# Mutating a nanobody against a bacterial translational repressor

The target is the cytotoxic translational repressor of a bacterial toxin-antitoxin stability system.

Target sequence: MLTNRISENPLLLREGWKTLISFQAEIKKITDQLKKGNMNPGIGNKPIGRGITESRSYGGARVYWRIRGDQPEILGISGKDNQQKVINEILQHFGGK

Starting nanobody, numbered sequentially like the target: QVQLQESGGGLVQAGSSLRLACAATGSSISRYAVGWYRQAPGKQRGMVAIISSGGITAYADSVKGRFTISRDNAKNTVYLQMNSLKPEDTATYYCHASLWFLSLITSDDFDYWGQGTQVTVSS

Structure prediction before any mutation:
Amino acid sequence: MLTNRISENPLLLREGWKTLISFQAEIKKITDQLKKGNMNPGIGNKPIGRGITESRSYGGARVYWRIRGDQPEILGISGKDNQQKVINEILQHFGGK
Amino acid sequence: QVQLQESGGGLVQAGSSLRLACAATGSSISRYAVGWYRQAPGKQRGMVAIISSGGITAYADSVKGRFTISRDNAKNTVYLQMNSLKPEDTATYYCHASLWFLSLITSDDFDYWGQGTQVTVSS
Repeated sequence: MLTNRISENPLLLREGWKTLISFQAEIKKITDQLKKGNMNPGIGNKPIGRGITESRSYGGARVYWRIRGDQPEILGISGKDNQQKVINEILQHFGGK
Repeated sequence: QVQLQESGGGLVQAGSSLRLACAATGSSISRYAVGWYRQAPGKQRGMVAIISSGGITAYADSVKGRFTISRDNAKNTVYLQMNSLKPEDTATYYCHASLWFLSLITSDDFDYWGQGTQVTVSS
């Protein structure tokens, strides 16, 4: 079970919708691993601050997530080209609490 | 199960308006994020607009200010109002309902696509 909060923020929704069409299967693999309790679901997994992790797929999809109440929650997705824009918005929108 | 049917496409002159509808049958789409993609011949399918289950909207930069997405959950339908149409808006427009953007993701990962409706904008 996994919470998804991308739709709370219009920029994250737009960038997520753009990203999803290109990376649907790779993103699903990462989120399926999170549902199973794997806290290293990507080929690369790195903290970006405020308890938030970036998990990357082989093809360059990125899933941004954190743990709340023992459950993973998704805060955004991106590719390489929109990575910094999405990270900045996640930290601004979710990073204070 | 959800079936999506687009309508409202056609051939219009530049500057005209069209309203696309995406009517769903089988089940309610009120909890889905629903959006529009478009694809011109020889191009990749690209995002146009999305509306979340909570009513938050987002648009591609190329259509901002000209297109408006809305939903009417009582009619189980999502609309795309397209104003000030340009020849570069010519494409097949596809409705897409996605479970991925639900606030609680379960093991049900079904996405639904319509068959598309053609929009052609002549100069």

All structures here, and all verdicts on whether a mutation strengthens, weakens or maintains binding, come from computation rather than measurement.

## A33Y and F101I

In the starting nanobody, the first reference, A33 grazes target W17, while F101 lies against target I6, L13, G16, W17 and L20. What do A33Y and F101I do?

They are predicted to diminish binding. No reliable pose emerges, but isoleucine may cover this hydrophobic patch poorly, or tyrosine may crowd it.

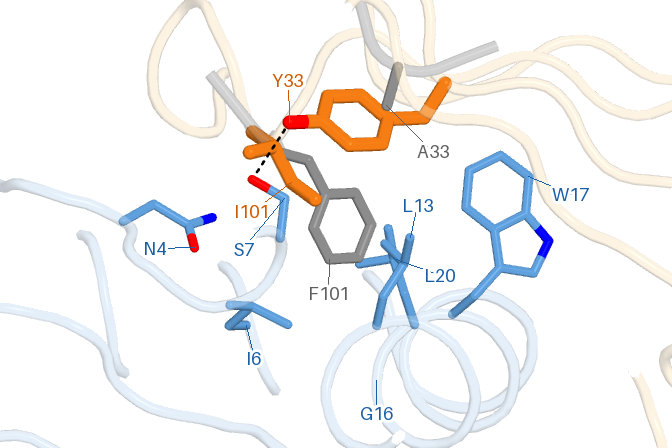
F101I and A33Y near target L13, W17 and L20, with old side chains gray, new ones orange and target residues blue. Here and below, any dashes link polar atoms that lie close in one sampled model; a bond that most other predictions lack is treated as absent in the text.

## S52R and F101Y

Binder S52, in CDR2, brushes target S7 and L13, beside the patch under F101 of CDR3. How does S52R with F101Y fare?

This mutant is predicted to diminish binding greatly. Its pose is uncertain, though either a bulky arginine or a buried hydroxyl could be costly.

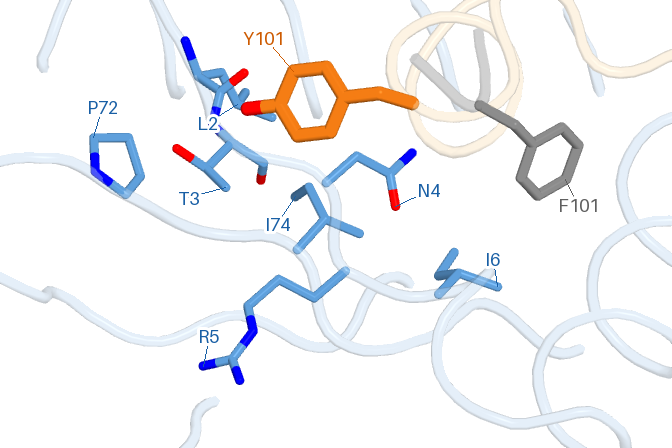
F101Y, laid onto the earlier design's pose, with target N4, I6 and I74.

## S107Q

S107 in CDR3 only just reaches target K35. Does the longer side chain of S107Q help?

No, it is predicted to diminish binding. Without a dependable pose, the contacts cannot explain why.

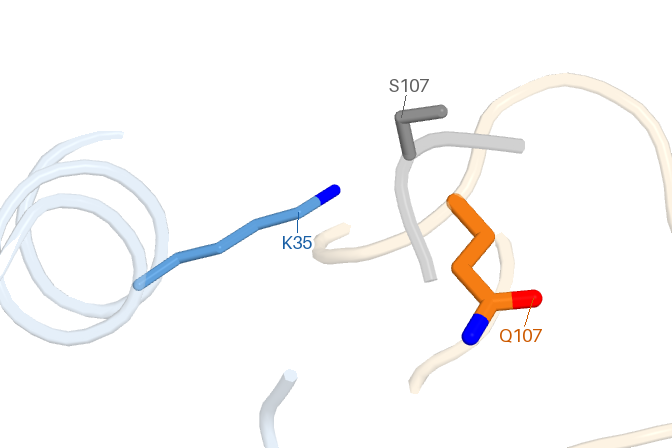
S107Q beside target K35.

## I105R and D111E

In CDR3, I105 pairs backbones with target L2 and rests against L2, N4 and K35, while binder D111 hydrogen-bonds to target Q24. What follows from I105R and D111E?

Diminished binding is predicted. Arginine loses the backbone pairing and replaces binder L104 against target M1, while glutamate touches Q24 without a hydrogen bond. Either lost bond could matter.

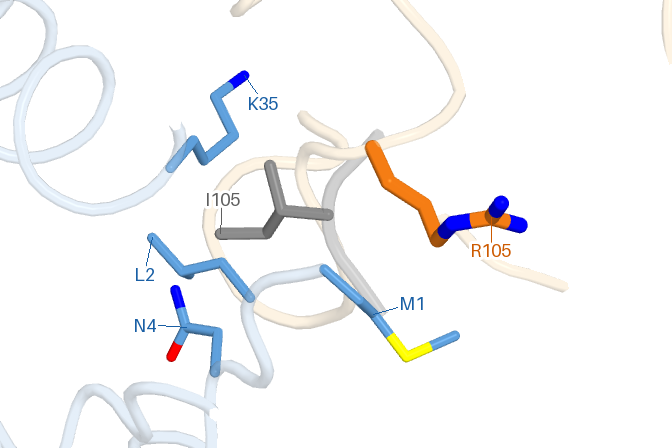
I105R with target M1, L2, N4 and K35.

## L104Y and F110L

Also in CDR3, L104 leans on target M1, whereas F110 has no lasting target contact. How do L104Y and F110L compare with the reference?

They are predicted to boost binding, and this mutant becomes the reference. Tyrosine still meets M1, binder L110 has no steady partner, and binder W100 stops packing against target N4. These contacts leave the gain unexplained.

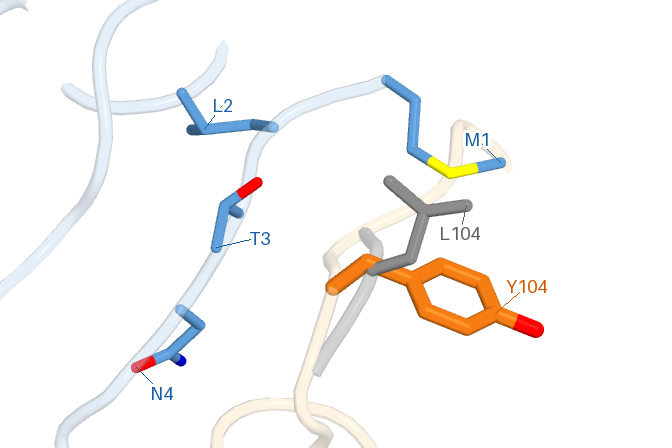
L104Y beside target M1 through N4.

## S98G and D111E

S98 in CDR3 skims target W17 and L20, and binder D111 bonds to target Q24. What happens with S98G and D111E?

The pair is predicted to diminish binding. Glycine makes no steady contact, and glutamate merely grazes Q24. Its extra carbon may misplace the carboxylate, or glycine may loosen the loop.

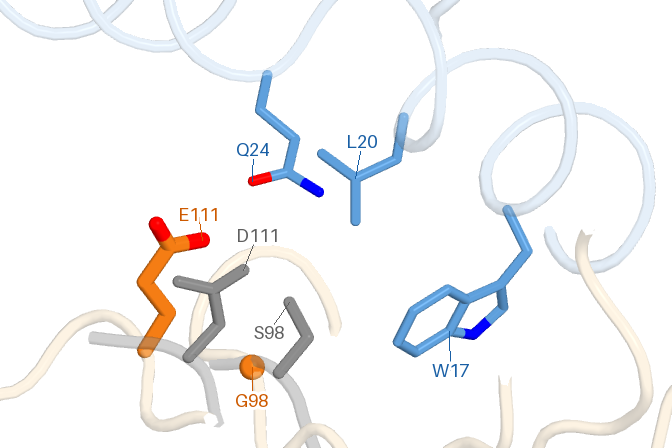
D111E and S98G with target W17, L20 and Q24.

## G35R and L102V

G35 in CDR1 lightly touches target W17, as L102 in CDR3 does target N4. What is the effect of G35R and L102V?

Binding is predicted to diminish sharply, and the complex cannot be modelled with confidence. Arginine plausibly lacks room beside W17, although valine's part is not isolated.

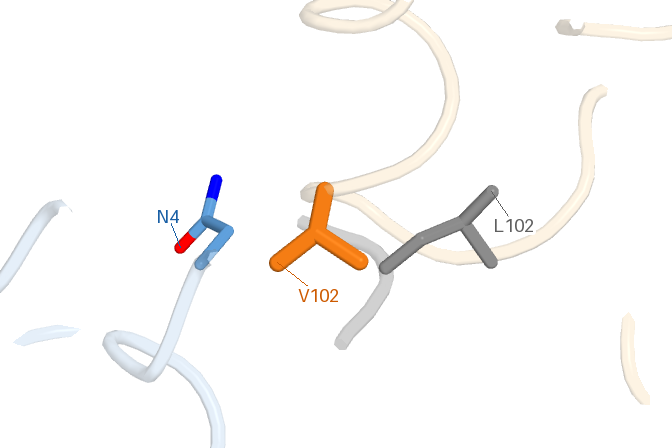
L102V near target N4.

## I50V and I56T

In CDR2, I50 sits against target L13 and W17, and I56 against target E8, P10 and L13. What comes of shrinking both through I50V and I56T?

The mutant is predicted to boost binding and takes over as the reference. Valine keeps both contacts. Threonine gives up E8 but hydrogen-bonds to the backbone of target S7, which may explain the gain: its hydroxyl and methyl suit a partly polar edge.

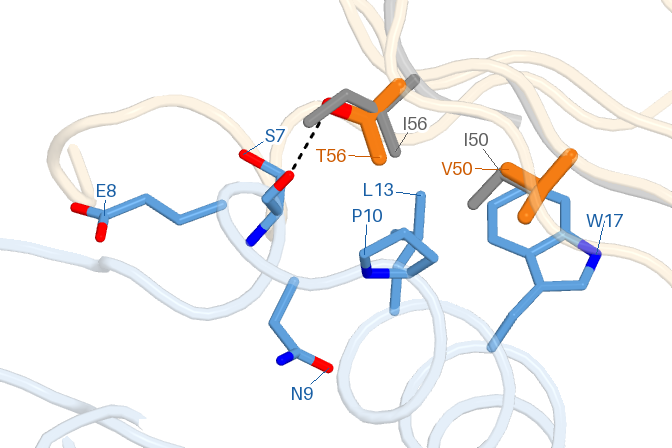
I56T and I50V with target S7, P10, L13 and W17.

## G35V and Y104M

Binder G35 borders target W17, and binder Y104 rests on target M1. Where do G35V and Y104M lead?

They are predicted to diminish binding severely, leaving no trustworthy pose. As with G35R, a side chain at binder position 35 may cause crowding, though methionine could contribute.

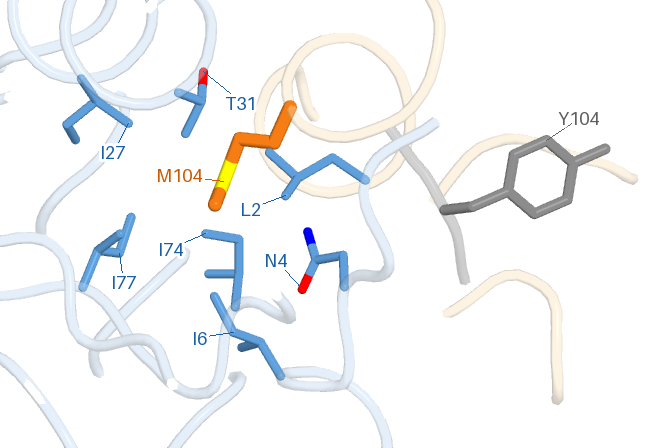
Y104M, laid onto the earlier design's pose, with target L2, N4 and I6.

## W100F

W100 in CDR3 nestles among target I6, L20, I27 and I77, its backbone hydrogen-bonded to target N4. How does the smaller ring of W100F do?

It is predicted to boost binding and joins the reference. Phenylalanine retains all those contacts, although binder I105 eases off target K35. It probably fits this hydrophobic pocket more comfortably.

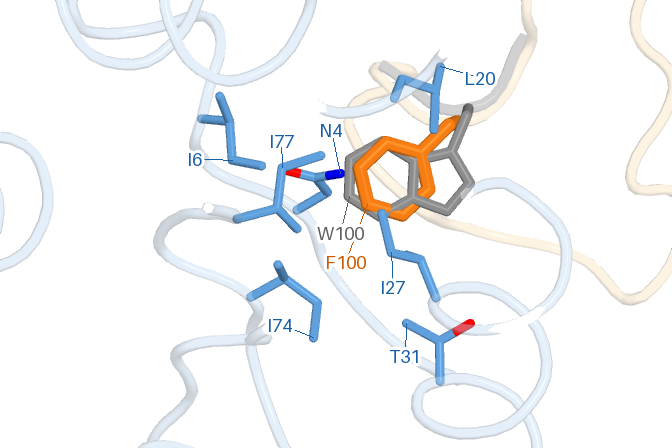
W100F among target I6, L20, I27 and I77.

## A33M and D111L

A33 in CDR1 scarcely meets target W17, while binder D111 holds target Q24. What do the greasier A33M and D111L bring?

Greatly diminished binding is predicted. Methionine reaches target L13 and W17, but leucine cannot hydrogen-bond to Q24. Target W17 trades a bond with binder A49 for one with Y37, and binder R45 leaves target I21. The added packing apparently cannot offset these disturbances.

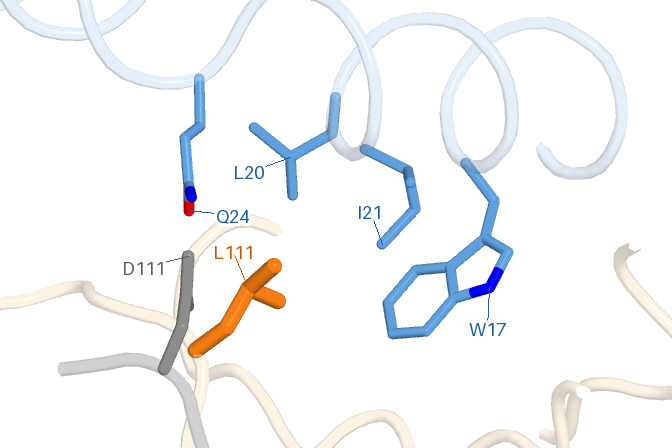
D111L with target L20, I21 and Q24.

## Y104W and D111S

Binder Y104 now only skirts target M1 through N4, and binder D111 still bonds to target Q24. What about Y104W with D111S?

Together they are predicted to diminish binding steeply. Serine loses Q24 and tryptophan settles there instead, suggesting a costly rearrangement of CDR3.

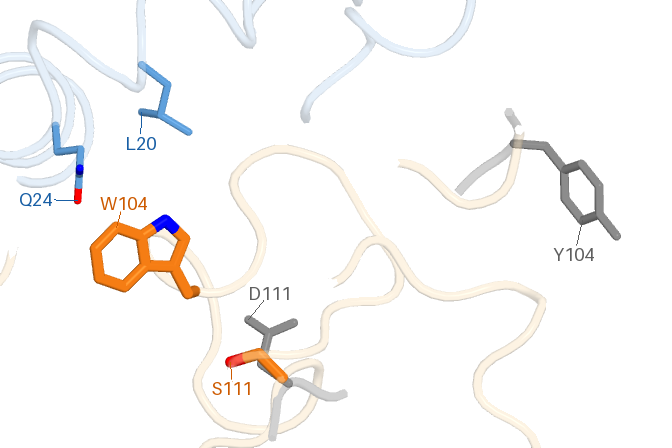
Y104W and D111S with target L20 and Q24, the old binder laid onto the new pose.

## F101P

Binder F101 spans target I6, L13, G16, W17 and L20. What does F101P do alone?

It is predicted to diminish binding drastically. Proline touches only target N4 and I6. Binder F100 shifts from target I27 toward the vacated patch, and binder S103 and I105 lose their backbone pairing with target N4 and L2. The ring at 101 thus seems to position the loop as well as cover the patch.

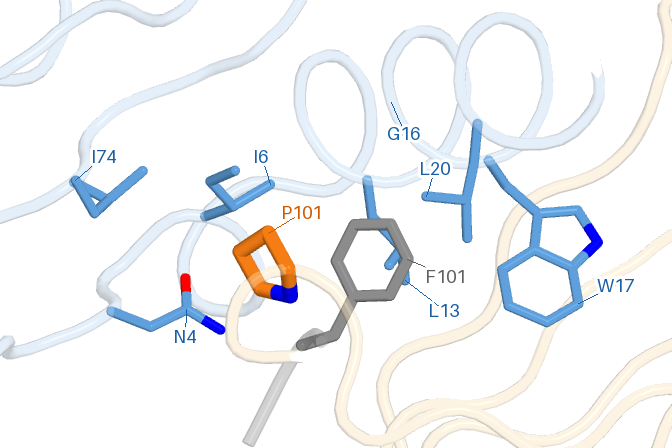
F101P with target N4, I6, L13 and W17.

## Y104F

Binder Y104 lies loosely along target M1 through N4. Does removing its hydroxyl through Y104F matter?

Binding is predicted to stay about the same, so the reference keeps tyrosine. Phenylalanine rests on M1, and the hydroxyl appears dispensable.

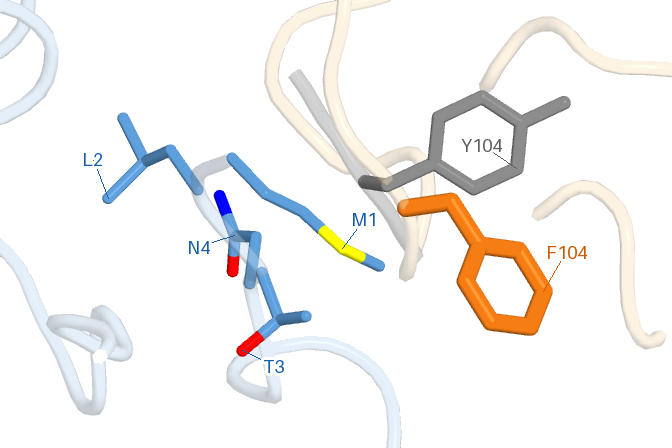
Y104F beside target M1 through N4.

## V50M and F100Y

Binder V50 contacts target L13 and W17, and binder F100 fills the pocket around target I27. How do V50M and F100Y perform?

They are predicted to diminish binding substantially, with no reliable pose. Both positions accommodated larger residues earlier, so methionine's shape or a hydroxyl in a nonpolar pocket may matter more than size.

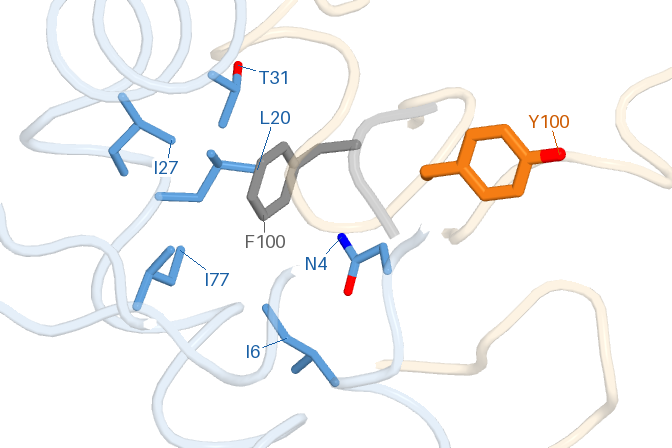
F100Y, laid onto the earlier design's pose, with target I6, L20, I27 and I77.

## G54R and L102A

G54 in CDR2 has no steady target partner, and binder L102 brushes target N4. What results from G54R and L102A?

A boost in binding is predicted, and both mutations enter the reference. Arginine grazes target E8, alanine still brushes N4, and binder K64 no longer sits near the like charge of target R14. Better electrostatics is plausible, but neither mutation is isolated.

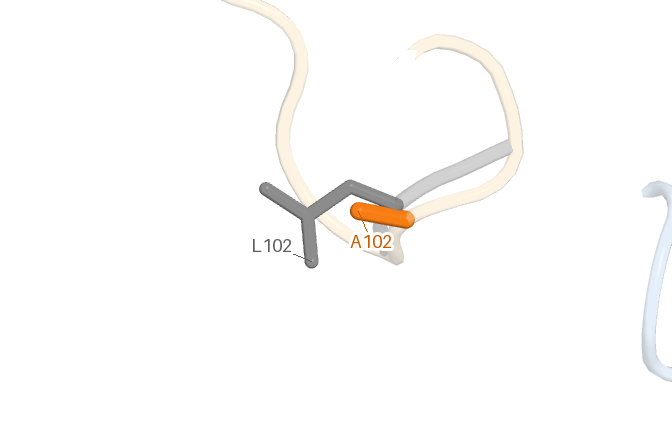
L102A, with no target residue close enough to draw.

## V50F and A102G

Binder V50 adjoins target L13 and W17, while binder A102 skims target N4. How does binding respond to V50F and A102G?

It is predicted to diminish greatly. Both positions keep their partners, but hydrogen bonds from binder A49 to target W17 and binder T56 to target S7 vanish, while binder Y37 gains one to W17. The ring may wedge CDR2 aside, or glycine may slacken CDR3.

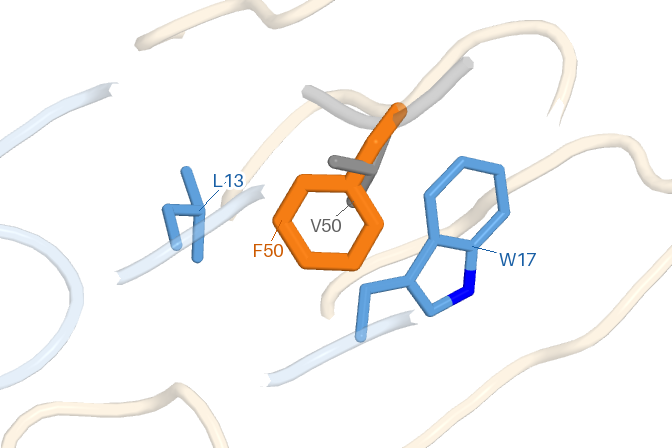
V50F with target L13 and W17.

## S52D and F101R

Binder S52 edges target S7 and L13, and binder F101 covers the patch around target W17. What do the charges of S52D and F101R do?

They are predicted to diminish binding sharply. No dependable pose is found, but burying charge on this nonpolar surface is probably expensive.

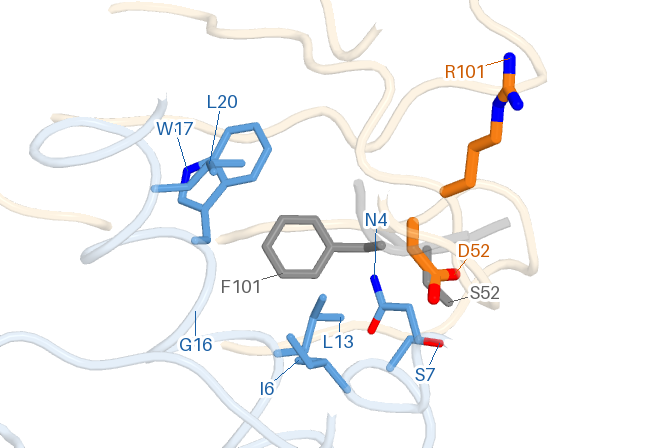
F101R and S52D with target S7, L13, W17 and L20.

## A33P and F101W

Binder A33 grazes target W17, which binder F101 also contacts. How do A33P and F101W turn out?

The mutant is predicted to diminish binding severely. Tryptophan keeps phenylalanine's partners and proline has none, but binder A49 loses its bond to W17, and binder T56 loses target S7 and L13. The larger ring may displace CDR2, or proline may distort CDR1.

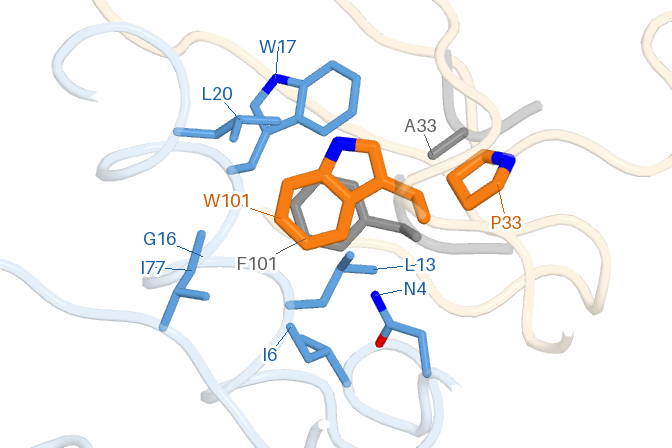
F101W and A33P with target I6, L13, W17 and L20.

## What this target wants

The best design carries I50V, G54R, I56T, W100F, L102A, L104Y and F110L. Its interface is confidently modelled, and it is predicted to bind far better than the start.

Final sequence: QVQLQESGGGLVQAGSSLRLACAATGSSISRYAVGWYRQAPGKQRGMVAVISSRGTTAYADSVKGRFTISRDNAKNTVYLQMNSLKPEDTATYYCHASLFFASYITSDDLDYWGQGTQVTVSS

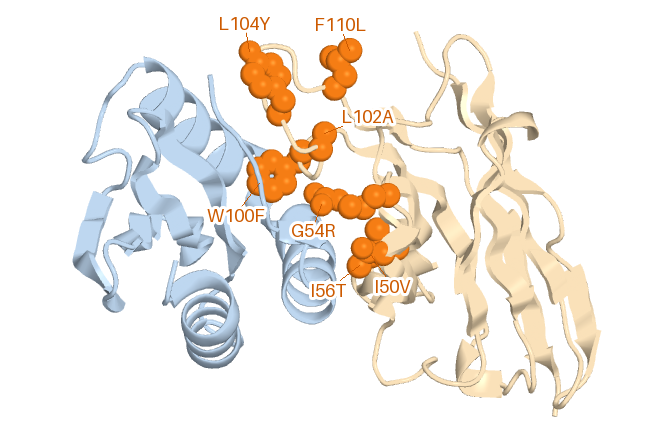
The final complex, target pale blue and binder pale orange, with side chains that differ from the start as orange spheres.

The predictions favor snug hydrophobic cover of target L13, W17, L20 and I21. Phenylalanines at binder positions 100 and 101 sit at the center, supported by a compact V50 and framework Y37, M47 and W113.

Around this core, they favor threonine at binder position 56 for the backbone of target S7, and aspartate at 111 for target Q24. Binder S103 and I105 pair backbones with the target's N-terminus, where tyrosine or phenylalanine serves at 104. Binder D61 and D109 form modelled salt bridges with target R14 and K35, though neither is varied.

The predictions disfavor replacing binder F101, and glutamine at 107. On the less certain evidence of paired mutations, they also disfavor enlarging binder A33 or G35, charge at 52, methionine or phenylalanine at 50, tyrosine at 100, arginine at 105, and replacing D111.